Target, an NTPase from a Saprospiraceae bacterium: MAIYVLTGEIGSGKTTALFNEIKGQINIGGFLSPVKNQIRQFYFIRNGLYMPMEQLGEHYNTDLVVGKYIFDSKAFNLAKVQFALDWDSSLDLLVLDEFGPLEFKNQGLLPELNPYLKAAQENTKQNMLIVVRNTLMESFAKLYAVNQIIYKEDVSDFFRKVLG

Starting binder, a nanobody: QVQLVETGGGLVQAGGSLRLSCAASGNIPSFDYMGWYRQAPGKQRELVAAIFEDGSEIYADSVQGRFTISRDNAKNAVYLQMNSLTPEDTAVYFCNALSFHSSNGLDPSIYWGQGTQVTVSS

The site is mostly helical, with hydrophobic target residues L78, V81 and L85 among polar neighbours. At the start, binder Y33, F52 and F100 meet target V81, while binder L47, F52 and I58 cover target L78. Binder Y37 hydrogen-bonds to target Q82.

All structures and binding effects here come from prediction, not laboratory testing. Numbering is sequential along each chain, not by an antibody scheme. Every mutation is in the binder, and each candidate is compared with the baseline, the best design so far.

## Candidate 1

Q: Would I28->V + P108->N hurt the binder's predicted grip?

A: No, it should hold steady, and the baseline stays. CDR1 position 28 makes no lasting contact either way. In CDR3, P108 rests against target Y116, whereas the asparagine hydrogen-bonds to it, an apparently even trade.

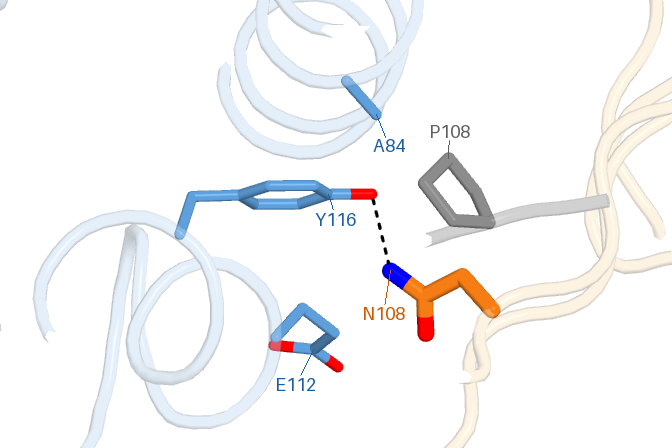
P108->N near target A84, E112 and Y116, with the old side chain gray, the new one orange and target residues blue. In every panel, a dashed line is a polar contact in that particular model; the description keeps to bonds found in a majority of the models.

## Candidate 2

Q: Is L98->G + L106->D + D107->E worth synthesizing for tighter binding?

A: Probably not; predicted binding looks unchanged. The CDR3 leucines give up only glancing contacts, and position 107 stays unengaged. The pose shifts: binder Q44 and R45 reach target R46 and L85, perhaps offsetting lost contacts with target K74, N77 and Y116.

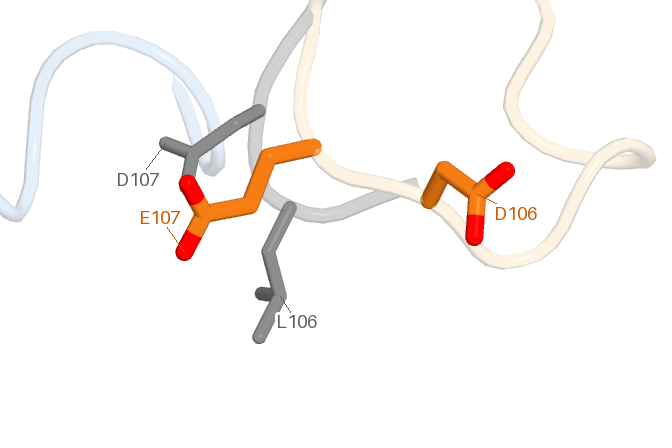
L106->D + D107->E, with the old binder overlaid on the new pose and no target residue close enough to draw.

## Candidate 3

Q: Would F52->Y + F100->L + D107->N make the binder better?

A: Probably not; it looks far worse, with no reliable modelled placement. F52 in CDR2 covers target N77, L78 and V81, and F100 covers target K80, V81 and E112. An added hydroxyl or a lost ring could spoil either fit, but the effects cannot be separated.

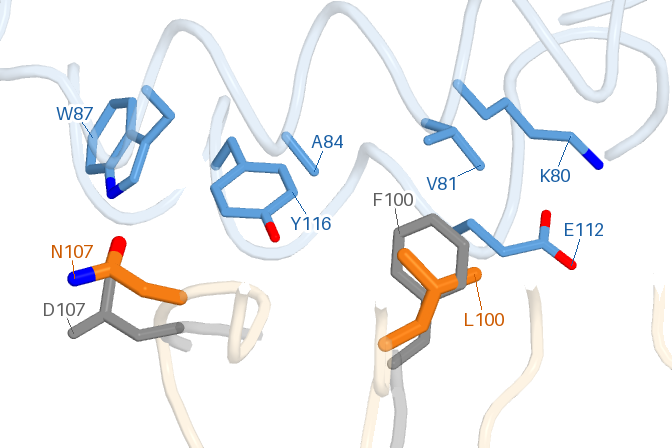
F100->L + D107->N overlaid on the earlier pose, near target K80, V81, W87 and E112.

## Candidate 4

Q: Is Y33->F + F52->D + I58->T predicted to bind less well than the baseline?

A: Yes, far less well, and its pose is uncertain. CDR1's Y33 loses its hydroxyl beside target V81. More suspect are the polar replacements for F52 and I58, which remove hydrophobic cover from target L78.

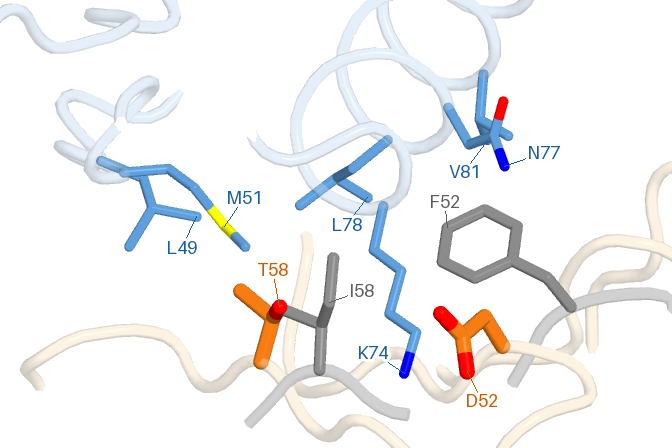
I58->T + F52->D near target M51, K74, L78 and V81.

## Candidate 5

Q: Does E57->D + L98->F reduce predicted affinity?

A: Yes, sharply, leaving no dependable pose. E57 in CDR2 only brushes target K74, and L98 grazes target V81, A84 and L85. A rigid ring might crowd that helix, though such faint contacts do not settle the cause.

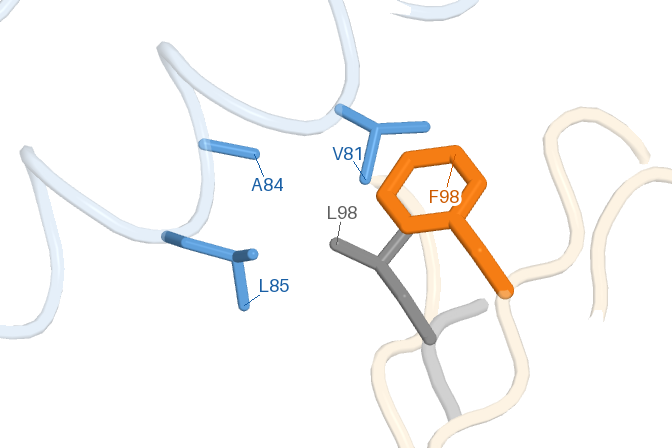
L98->F near target V81, A84 and L85.

## Candidate 6

Q: What would you expect from F100->W + P108->S?

A: Expect stronger binding, probably; this becomes the baseline. W100 keeps the contacts with target K80, V81 and E112, and its larger ring also reaches target A84. S108 hydrogen-bonds to target Y116, and binder N96 now touches target L85. Since a hydrogen bond from position 108 brought no net gain in candidate 1, tryptophan may matter more, but it is not tested alone.

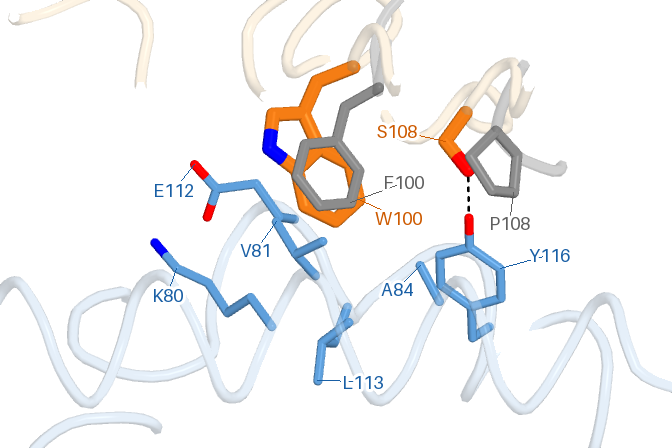
F100->W + P108->S near target K80, V81, A84, E112 and Y116.

## Candidate 7

Q: Would F52->M + I58->E + L106->F hurt the modelled grip?

A: Yes, it would weaken it greatly, and no trustworthy pose emerges. Glutamate puts a charge where I58 meets target M51, K74 and L78, plausibly costly despite the nearby lysine. Methionine also removes the ring over target L78, while position 106 had only skimmed target P115.

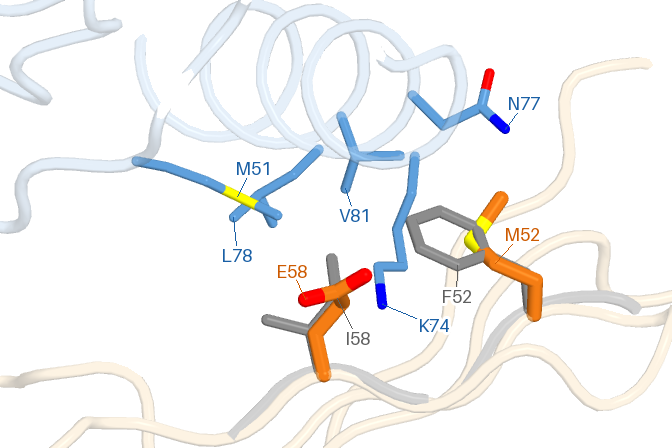
I58->E + F52->M overlaid on the earlier pose, near target M51, K74, N77 and L78.

## Candidate 8

Q: For tighter binding, is F52->E + N96->Y + S103->F worth making?

A: No, it is predicted to bind far worse, with its placement unresolved. A carboxylate is a poor substitute for F52 against target L78. Tyrosine may also crowd target L85, which N96 touches; S103 has no stable contact to lose.

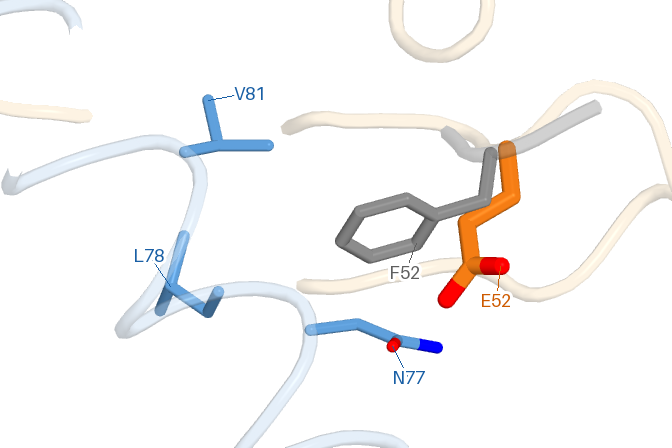
F52->E overlaid on the earlier pose, near target N77, L78 and V81.

## Candidate 9

Q: Would Y33->I + S108->R improve the binder?

A: Probably not; predicted binding looks unchanged, so neither is kept. I33 still meets target V81. R108 keeps the hydrogen bond to target Y116 and adds a salt bridge with target D88. This and other new contacts may be cancelled as binder I58, N96 and W100 lose touch with target K74, L85 and E112, respectively.

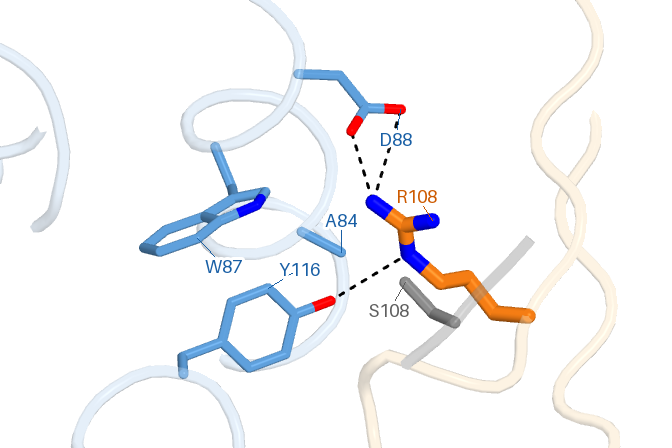
S108->R near target A84, W87, D88 and Y116.

## Candidate 10

Q: Is E57->W + S103->R expected to bind less well than the baseline?

A: Yes, less well. Position 57 still only brushes target K74, and position 103 remains unengaged, so the added bulk buys no contact. Binder N96 loses target L85, but the contacts explain little else.

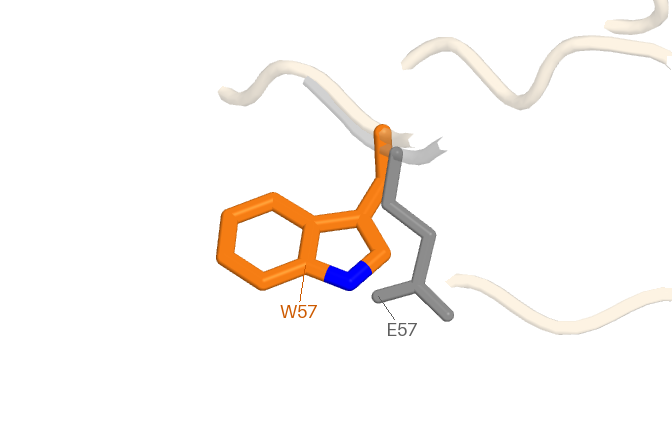
E57->W, with no target residue close enough to draw.

## Candidate 11

Q: Does L98->I + G105->A + I110->D lower computed affinity?

A: Yes, greatly, and the binder cannot be placed reliably. In CDR3, I110 lies against target A84, L85 and D88, so aspartate would remove hydrophobic contact and face a like charge. That is a plausible cause, although the changes at lightly engaged L98 and unengaged G105 may contribute.

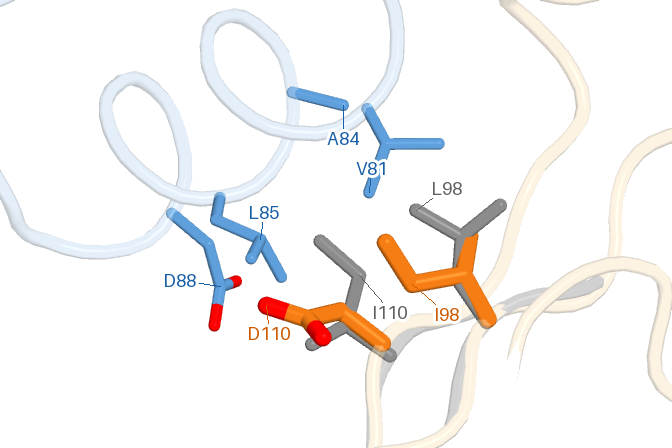
I110->D + L98->I overlaid on the earlier pose, near target V81, A84, L85 and D88.

## Candidate 12

Q: What should N96->S + S103->G + L106->I do to binding?

A: Expect it to strengthen, probably; all three join the baseline. Where L106 only skimmed target P115, I106 settles against target W87, P115 and Y116, a ring-rich patch suited to a hydrophobic side chain. S96 gives up target L85, and G103 makes no steady contact. Either could still help by altering the loop's shape.

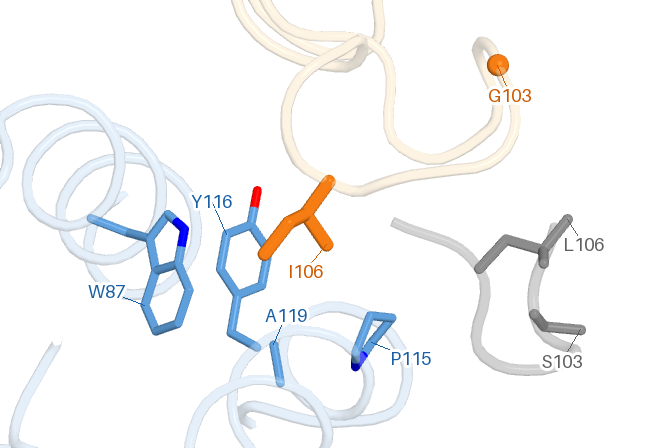
L106->I + S103->G, with the old binder overlaid on the new pose, near target W87, P115, Y116 and A119.

## Candidate 13

Q: Would D54->G + D107->Q hurt the predicted hold on the target?

A: No, it would improve it, and both are carried forward. D107 merely grazed target W87. The longer, neutral Q107 hydrogen-bonds to it and takes over from I106 against target W87, P115 and Y116. Binder S102 gains target E112, and S108 hydrogen-bonds to target Y116 through both backbone and side chain. G54 in CDR2 loses a faint contact with target N77; its share of the gain is unknown.

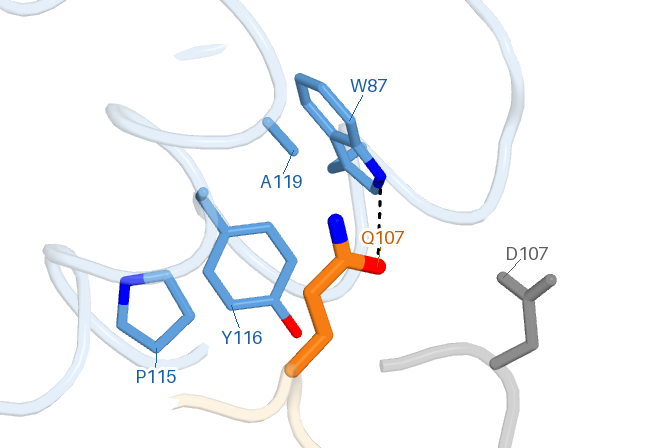
D107->Q, with the old binder overlaid on the new pose, near target W87, P115, Y116 and A119.

## Candidate 14

Q: Is G105->F + I106->L worth synthesizing to tighten binding?

A: No, it probably binds far worse. Both positions go from brushing target P115 to pressing against it. However, binder Q107 loses its hydrogen bond to target W87 and its contact with P115, and binder S102 loses target E112. The new contacts seem to displace more useful ones.

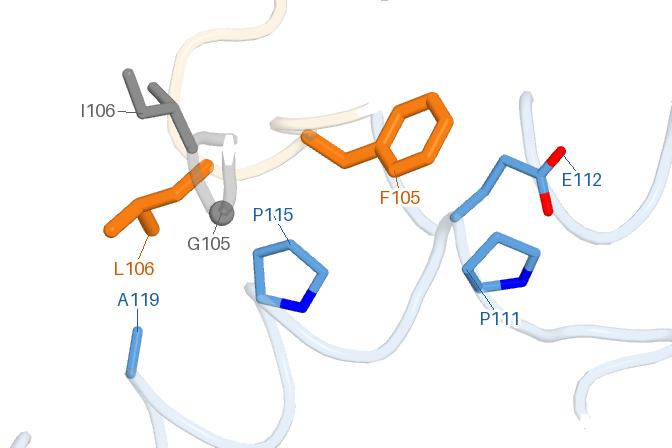
I106->L + G105->F near target P111, E112, P115 and A119.

## Candidate 15

Q: Would F52->D + S56->A make a better binder?

A: Probably not; it looks far worse, without a credible modelled pose. Alanine removes a hydroxyl beside target K74, while aspartate replaces the ring against target N77 and L78. Every replacement of F52 so far accompanies a large drop, suggesting the ring matters, though none is isolated.

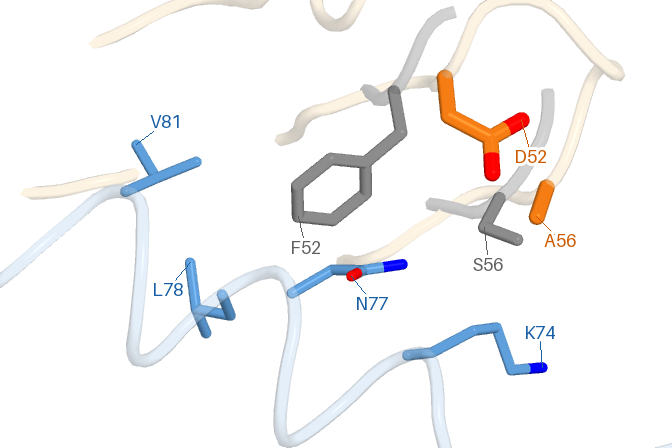
F52->D + S56->A near target K74, N77, L78 and V81.

## Candidate 16

Q: Does Y33->I + I58->P bind less well than the baseline in the model?

A: Yes, far less well, and its position is unclear. I33 was tolerated against target V81 in candidate 9, so suspicion falls on proline. It shortens the side chain meeting target M51, K74 and L78 and may distort the binder's backbone.

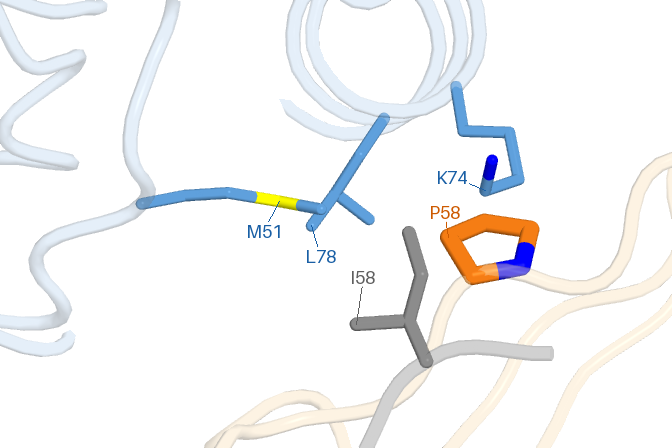
I58->P near target M51, K74 and L78.

## Candidate 17

Q: Does L98->I + I106->L reduce expected affinity?

A: Yes, by a large margin. I98 adds target L85 to its V81 contact, and L106 occupies target W87, P115 and Y116. Yet binder Q107 and S102 lose the same contacts as in candidate 14. The shared I106->L suggests that leucine competes with Q107 for this patch.

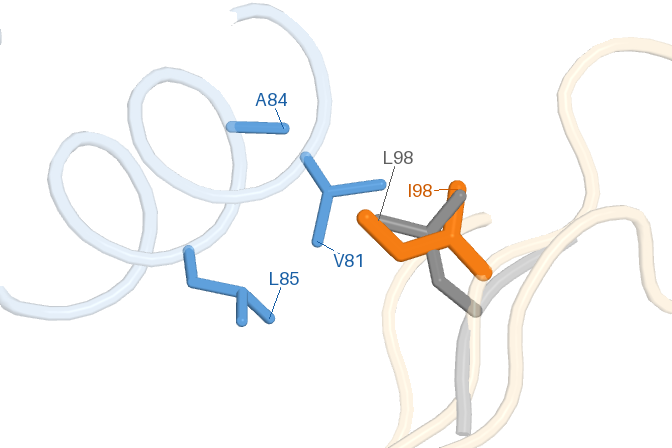
L98->I near target V81, A84 and L85.

## What the target wants

The best design is candidate 13, carrying D54->G + N96->S + F100->W + S103->G + L106->I + D107->Q + P108->S. It is predicted to bind far better than the start, with a confidently modelled interface.

Final sequence: QVQLVETGGGLVQAGGSLRLSCAASGNIPSFDYMGWYRQAPGKQRELVAAIFEGGSEIYADSVQGRFTISRDNAKNAVYLQMNSLTPEDTAVYFCSALSWHSGNGIQSSIYWGQGTQVTVSS

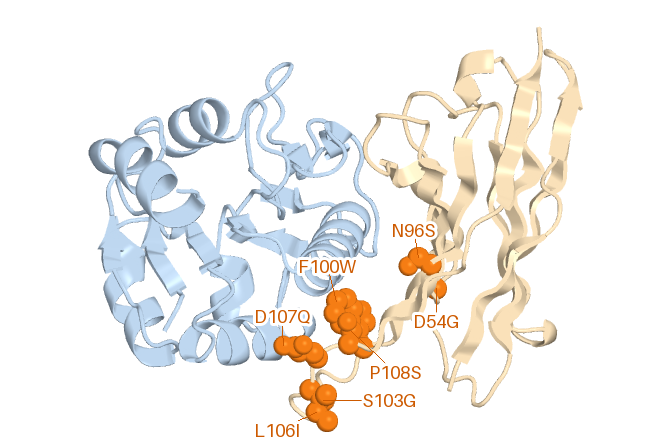
The final complex, with the target pale blue, the binder pale orange and side chains that differ from the start as orange spheres.

The predictions favor hydrophobic cover for target L78, V81, A84 and L85: phenylalanine at binder 52, isoleucine at 58 and 110, and a large ring, preferably tryptophan, at 100. Binder Y37 keeps its hydrogen bond to target Q82, while position 33 appears to tolerate tyrosine or isoleucine.

At target W87, P115 and Y116, they favor neutral hydrogen-bonding residues, binder Q107 and S108, with isoleucine rather than leucine at the neighbouring position 106.

They argue against replacing binder F52, acidic residues at 58 or 110, proline at 58, and bulky additions at 98 or 105, though each was tried only alongside other mutations. Extra contacts, even a salt bridge, bring no predicted gain here when established ones are lost in exchange.